The target was phosphoribosylglycinamide formyltransferase 1, possibly a single domain of it, with this sequence: MRIMSPEFIRHYKNRVLNIHPALLPSFPGLHSQKQAVVYGAKYSGCTVHFADEGVDTGPIIIQQVVQVKDRDTEATLAKRILSQEHKIYPKAVELFAKGKIKISGRKTFIKN

The starting design was a 92-residue minibinder: RSRYGILFFVPPVSPEEFKEALREQLGPDAREEYLEAVAAHAEEFRRAAVRLAIRLARRPSRRRSRREAQREWRRKLRELFERFLRRRFGLR

Backbone model:
Amino acid sequence: MRIMSPEFIRHYKNRVLNIHPALLPSFPGLHSQKQAVVYGAKYSGCTVHFADEGVDTGPIIIQQVVQVKDRDTEATLAKRILSQEHKIYPKAVELFAKGKIKISGRKTFIKN
Amino acid sequence: RSRYGILFFVPPVSPEEFKEALREQLGPDAREEYLEAVAAHAEEFRRAAVRLAIRLARRPSRRRSRREAQREWRRKLRELFERFLRRRFGLR
């Protein structure tokens, strides 16, 4: 079974974590920072979610909003988002490893 | 390079599922007897793998593609697997 194949994802449902540099469901797929800038979005961010068979469609664990500034390029927005990715992604991994993430359908809840 | 993601595999799973996941991530160099040995201590290895995953998730990188992140994860996981065998089972 290949890593990240549909078979792999189904087998490890709700056990594969991914981070995406947008506020899902907005700007899924490739070049999401560029999509946000070109669209004229005022806010973007990053999303940690469980991978599923779709593109960036699995249950969301943590999101962090990041402002899109009027003069942003893809690169300046990506840098601003990246600093937040490095905060929320390890946080999500830790919560998952400690069994603190409850899943009910498409929704997740953090126990504390 | 437009898509940033670190794909971590952290399975709280049965020993057989854990061994299968390791075989897939480590590739053909993972000998069956070594997989069995590590699976017998799956929770200890899992905790070490989680610490590795957290460390990699904290690394700043604006250029890491999903494929590149996956390759780095596999390399580091293989290094961890080999260290675990040496330390835990005296394979020097």

The site centred on a target strand running from Val16 to Ile19, which paired with the binder's strand through a backbone hydrogen bond between target Leu17 and binder Phe8. On one side, the binder's first helix met target Ile3, Tyr12 and Arg15. On the other, its second helix lay along the target helix bearing Tyr89, Pro90, Val93 and Ala97. All structures and binding outcomes described here were computed rather than measured.

In the first round, the E17I variant was predicted to recognise the target more poorly than the starting design. Glu17, in the binder's first helix, had formed a salt bridge with target Arg15. Isoleucine cannot offset that positive charge, which may explain why the variant found no reliable placement. The swap was dropped.

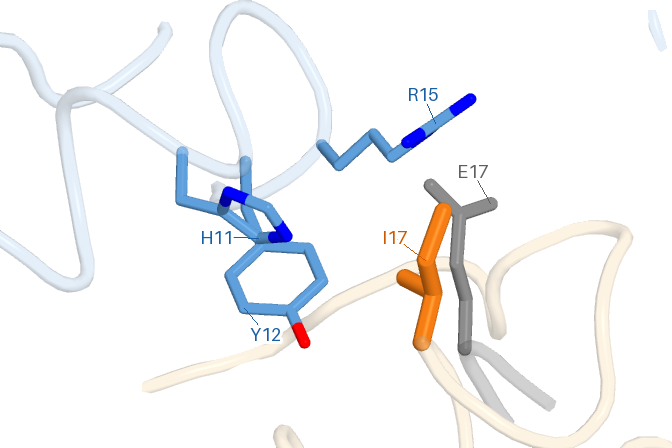
Close-up of E17I near target His11, Tyr12 and Arg15, with the old side chain in gray, the new one in orange and target residues in blue. Dashes in these pictures mark polar contacts in a single prediction; the discussion ignores those that don't recur across predictions.

The S2H+Y4R+A57Y variant was expected to bind far less tightly than the best design so far, and was discarded. Binder Ser2 had grazed target Leu30, Tyr4 had rested on target Ile19, and Ala57 had sat against target Tyr89 and Pro90. A tyrosine might crowd that last spot, but with three swaps and no dependable pose the cause remained open.

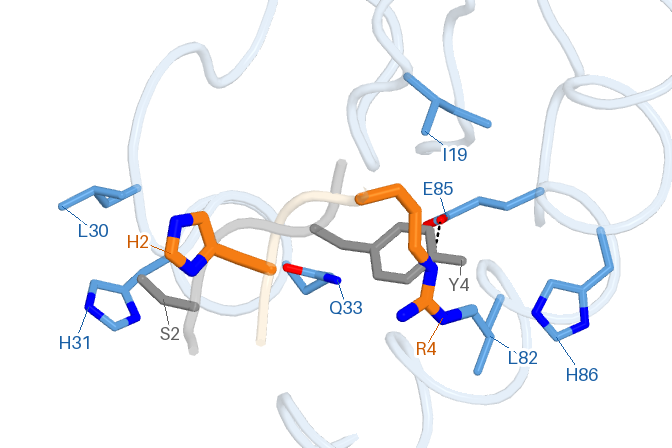
Close-up of S2H and Y4R with target Ile19, Leu30, His31 and Glu85.

There was reason to expect that I6F+I54A made binding much weaker. Binder Ile6 had leaned on target Tyr89 and hydrogen-bonded to it through the backbone, while Ile54 had covered target Val93 and Glu94. Enlarging one hydrophobic side chain and trimming the other may have spoiled the fit to this helix. No convincing complex emerged, and neither swap was kept.

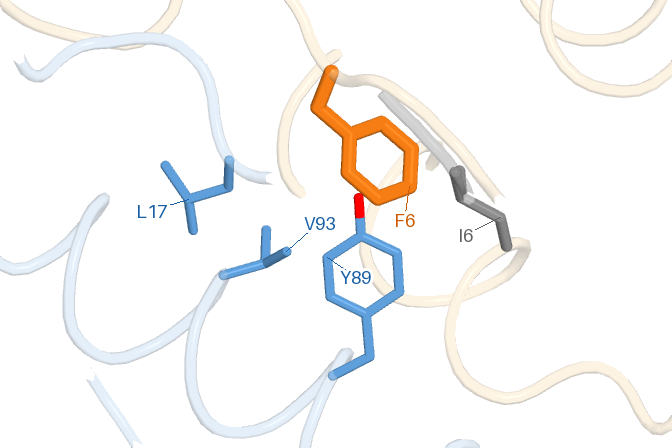
Close-up of I6F, laid onto the earlier design's pose, with target Leu17, Tyr89 and Val93.

In the F9K variant, predicted recognition was poorer, so the starting design stood. Phe9, on the binder's strand, had lain against target Tyr12. Lysine replaced a nonpolar ring with a positive charge near target Arg15, a plausible reason why the model could no longer place the binder with confidence.

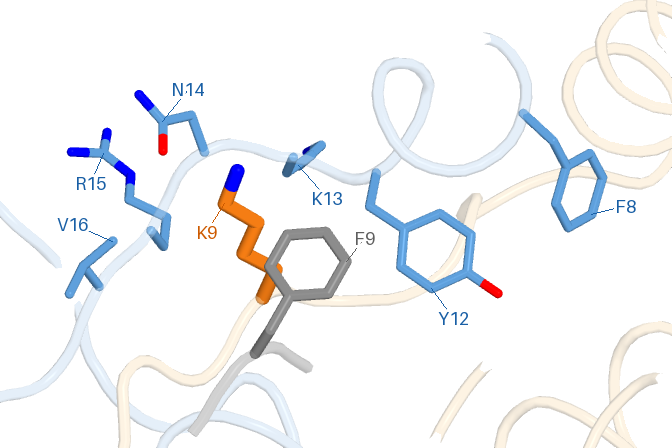
Close-up of F9K with target Phe8, Tyr12, Arg15 and Val16.

The I6H+P60M variant was predicted to bind more tightly and became the best design so far. Pro60, in a binder loop, had rested on target His86. In a shifted pose, Met60 reached target Ile19, Glu85 and Tyr89 and made a backbone hydrogen bond to His86, while binder Arg62 gained contact with target Pro21 and a salt bridge to Glu85. His6 held no steady contact where Ile6 had met Tyr89. The long, flexible methionine seemed well suited to this partly nonpolar patch, although it was never tested separately.

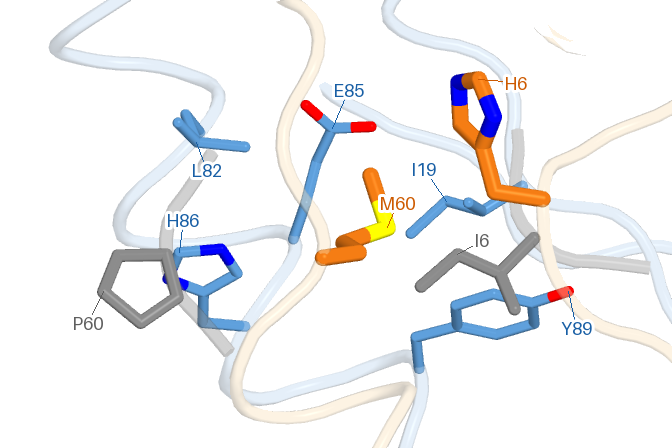
Close-up of I6H and P60M with target Ile19, Leu82, Glu85, His86 and Tyr89.

R3P was expected to make binding neither stronger nor weaker, and was not adopted. Binder Arg3 had only brushed target Val55, and the proline touched target Leu30 just as lightly, suggesting that this loop position contributed little.

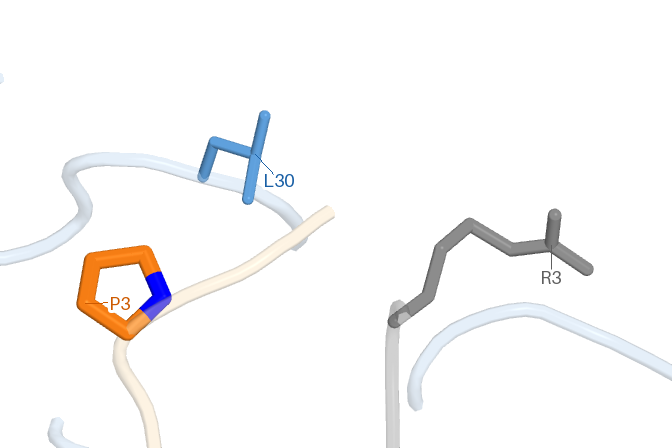
Close-up of R3P near target Leu30, with the old binder laid onto the new pose.

In the Y4W+F9E variant, modelled recognition was far poorer, and both swaps were set aside. Binder Tyr4 had by then lost steady contact with the target, whereas Phe9 lay against target Phe96. No trustworthy pose was found. As with lysine, a charge at position 9 probably suited its nonpolar surroundings badly, though the bulkier Trp4 could also have contributed.

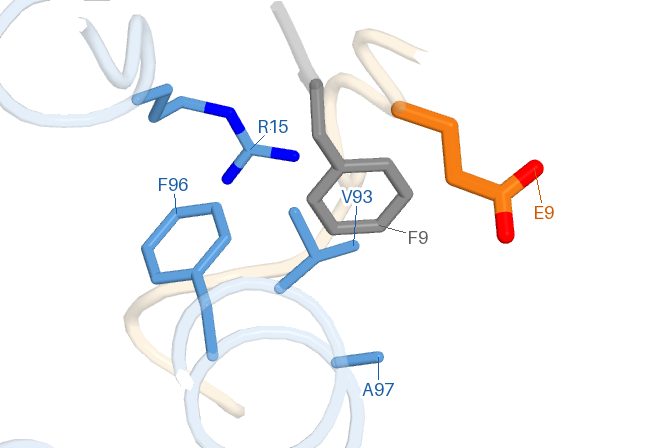
Close-up of F9E with target Arg15, Val93, Phe96 and Ala97.

Taken as a whole, the F9W+E17D+E20L variant was predicted to bind about as tightly as the best design so far, which it did not replace. Binder Trp9 met target Tyr12 instead of Phe96. The shorter Asp17 lost the salt bridge to target Arg15, Leu20 lost a faint contact with Tyr12, and binder Glu24 left target Met1. The salt bridge was thus dispensable in this combination, perhaps because aspartate, unlike isoleucine, kept a negative charge nearby.

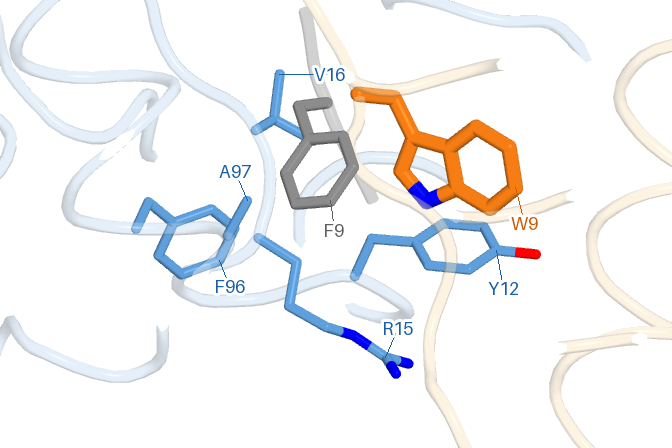
Close-up of F9W with target Tyr12, Arg15, Val16 and Phe96.

There was reason to expect that S2E+V10I made binding stronger, and both swaps were carried forward. Binder position 2 had no steady contact before or after. Val10, just past the binder's strand, had touched target Tyr12, whereas Ile10 settled against target Phe96 and formed a backbone-to-backbone hydrogen bond with Arg15. Binder Phe8 gained contact with target Tyr89, and binder Phe9 with target Phe8. The larger hydrophobic side chain may have seated the strand more snugly.

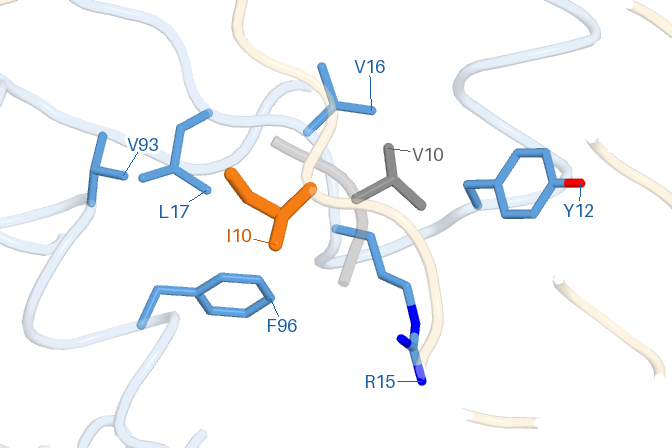
Close-up of V10I with target Tyr12, Arg15, Val93 and Phe96.

In the L7Q+A21F+A69S variant, predicted recognition was better, making it the best design so far. Binder Gln7 kept the leucine's contacts with target Val16 and Asn18 but gave up Met4, while binder Phe9 picked up Met4 and Val16. Phe21 retained the alanine's contact and backbone hydrogen bond with target Tyr12, and position 69 stayed without a steady partner. Binder Arg62 lost a hydrogen bond to the backbone of target Ile19. An amide beside Asn18 and a ring beside Tyr12 were both reasonable matches, but the contacts singled out neither.

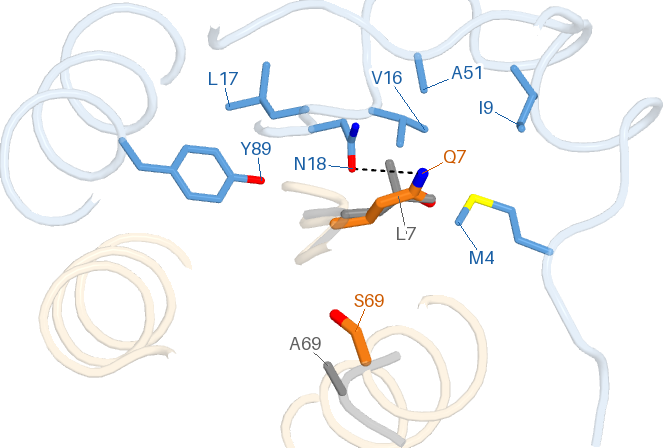
Close-up of L7Q and A69S with target Met4, Val16, Leu17 and Asn18.

The R3M+R59E+R62Q variant was expected to bind about as tightly as the best design so far and was not retained. Binder Met3 exchanged a contact with target Leu30 and a salt bridge to Asp56 for contacts with Gly29 and Val55. Position 59 still skimmed target His86, and Gln62 only grazed Ala78 and Leu82, where the arginine had rested on Leu82. Binder His6 gained backbone hydrogen bonds to target Asn18 and Ile19, so gains may have offset losses.

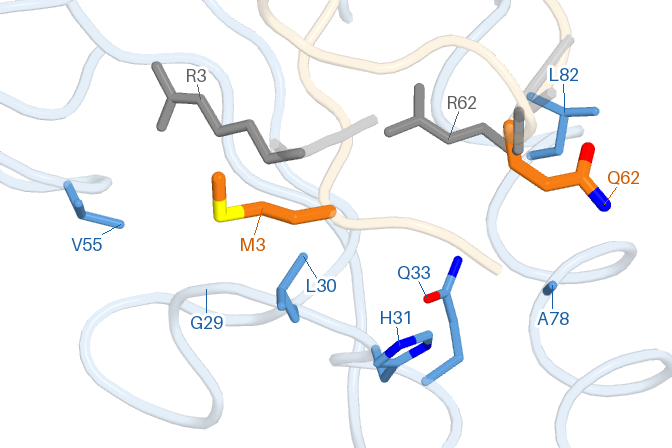
Close-up of R3M and R62Q with target Gly29, Leu30, Val55, Ala78 and Leu82.

F9L was predicted to make binding neither stronger nor weaker, and binder Phe9 stayed. Leucine kept the contact with target Phe8 and traded Met4 and Val16 for Tyr12 and Arg15, while binder Glu24 gained hydrogen bonds to target His11 and Tyr12. Position 9 apparently did not require an aromatic ring.

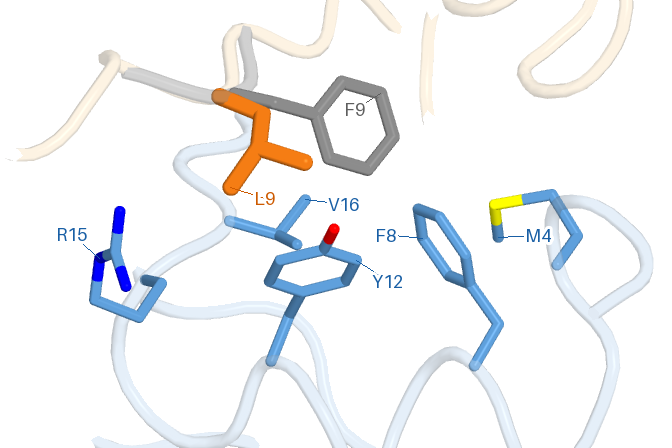
Close-up of F9L with target Met4, Phe8, Tyr12, Arg15 and Val16.

In the V13D variant, modelled recognition was better, and it became the best design so far. Neither valine nor aspartate at this binder loop position touched the target steadily, so direct contacts did not explain the gain. Elsewhere, binder Phe21 reached target Phe8, Glu24 hydrogen-bonded to target His11 and Tyr12, and Phe9 left target Met4. The aspartate may have acted indirectly, through loop shape or overall charge.

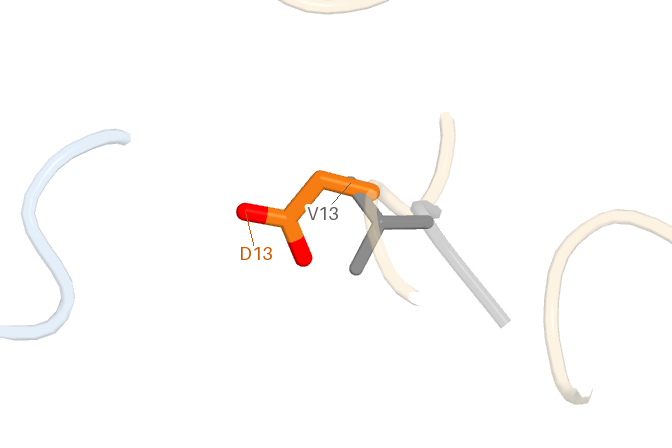
Close-up of V13D, with no target residue near enough to be drawn.

The I10R+L77A variant was predicted to bind far less tightly than the best design so far and was dropped. Binder Ile10 had rested on target Phe96, and Leu77, in the third helix, had just reached target Ile3. The variant had no well-defined pose. Arginine probably fitted poorly between Phe96 and the like-charged Arg15, though shortening Leu77 might also have loosened the binder's fold.

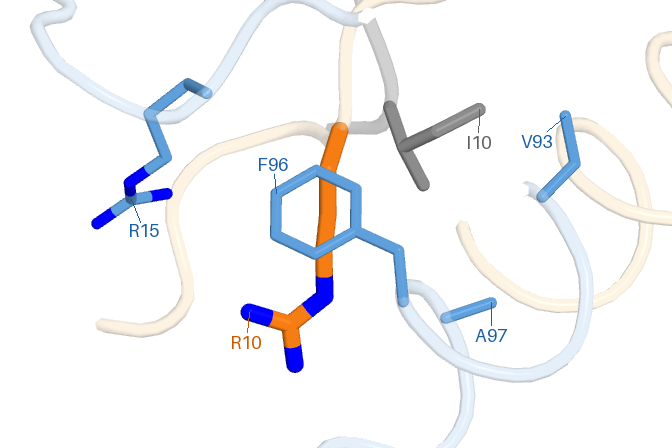
Close-up of I10R with target Arg15, Val93, Phe96 and Ala97.

There was reason to expect that F9W+F21L left binding about as strong, and the pair was not kept. Binder Trp9 held target Phe8, Arg15 and Val16, and exchanged Tyr12 for Ile3. Leu21 lost Ile3 and only brushed target Phe8 and Tyr12, against which Phe21 had nestled. Binder Glu24 lost its bond to target His11 but reached Met1. The larger tryptophan may have compensated for the smaller leucine.

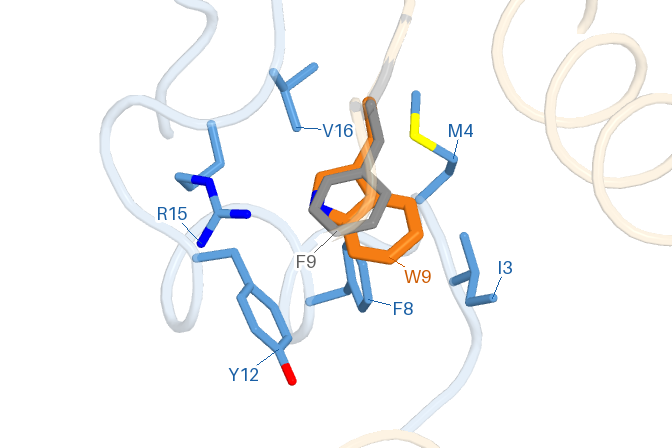
Close-up of F9W with target Ile3, Phe8, Tyr12, Arg15 and Val16.

In the F9V+I10V variant, predicted recognition was far poorer, and it was discarded. Binder Val9 still touched target Phe8, Tyr12 and Val16, with Met4 replacing Arg15, and Val10 touched Phe96 and Ala97. However, the pose shifted, binder Gln7 lost its hydrogen bond to target Asn18, and binder Phe21 left target Ile3 and Phe8. Shrinking both neighbours probably left too little bulk to seat the strand.

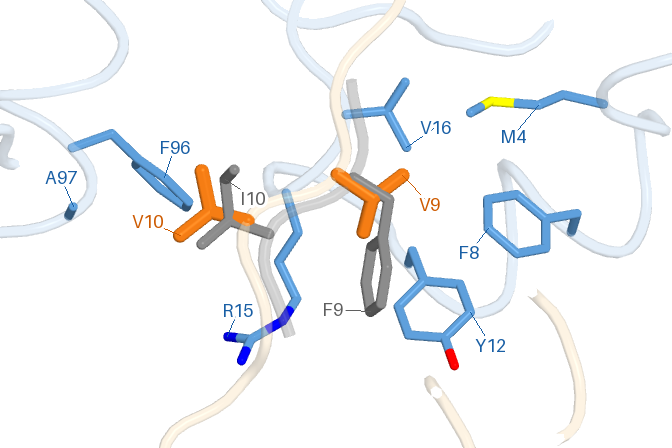
Close-up of F9V and I10V with target Phe8, Tyr12, Val16, Phe96 and Ala97.

The F9M+E24L variant was expected to bind less tightly than the best design so far and was not adopted. Binder Met9 kept the phenylalanine's contacts except target Arg15. Leu24 lay against target Phe8 and Tyr12 but could not reproduce the glutamate's hydrogen bonds to His11 and Tyr12. Binder Gln7 again lost its bond to Asn18, and Phe21 its contacts with target Ile3 and Phe8. Either swap could have been responsible.

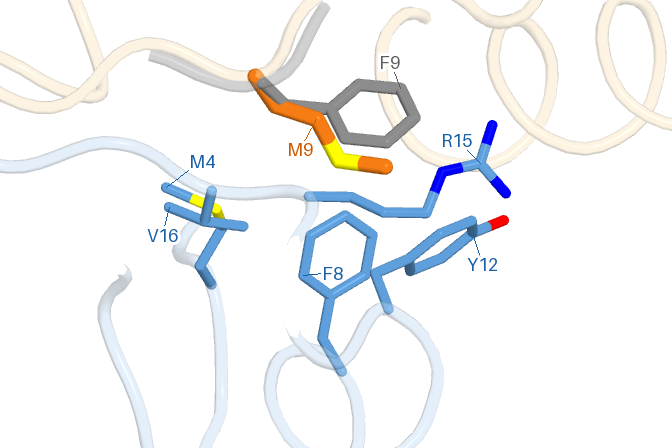
Close-up of F9M with target Met4, Phe8, Tyr12, Arg15 and Val16.

The best design overall carried S2E+I6H+L7Q+V10I+V13D+A21F+P60M+A69S. It had a confidently modelled interface and was predicted to bind far better than the starting design: RERYGHQFFIPPDSPEEFKEFLREQLGPDAREEYLEAVAAHAEEFRRAAVRLAIRLARRMSRRRSRRESQREWRRKLRELFERFLRRRFGLR

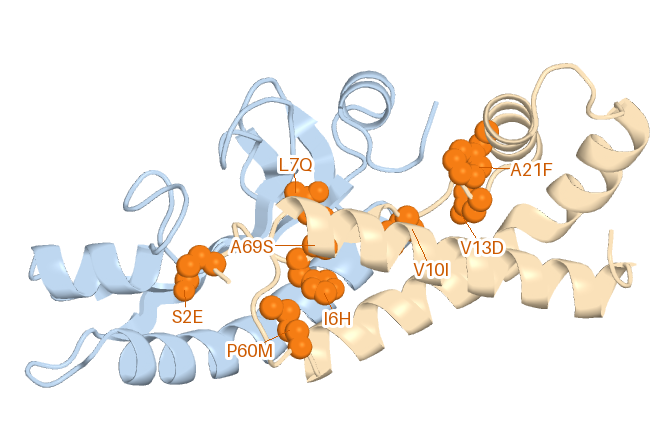
The whole final complex, with the target in pale blue, the binder in pale orange and side chains that differ from the start as orange spheres.

The predictions favoured a binder strand paired with target Leu17 and anchored by sizeable hydrophobic side chains: binder Phe8 against target Tyr89, phenylalanine, leucine or tryptophan at position 9 by target Phe8 and Tyr12, and isoleucine at position 10 against target Phe96. Along the target's Tyr89 helix, the favoured design kept binder Val50, Ile54 and a small Ala57, followed by a long nonpolar Met60. Binder Phe21 covered the patch formed by target Ile3, Phe8 and Tyr12.

Polar partners bordered these contacts, with binder Gln7 at target Asn18, Glu17 at Arg15, and Glu24 at His11 and Tyr12. Aspartate was also favoured at binder position 13, despite making no steady contact. The predictions argued against lysine at binder position 9, isoleucine at 17, and valines at 9 and 10 together. With less certainty, because other swaps accompanied them, they also disfavoured glutamate at 9, arginine at 10, leucine at 24, alanine at 54 and tyrosine at 57.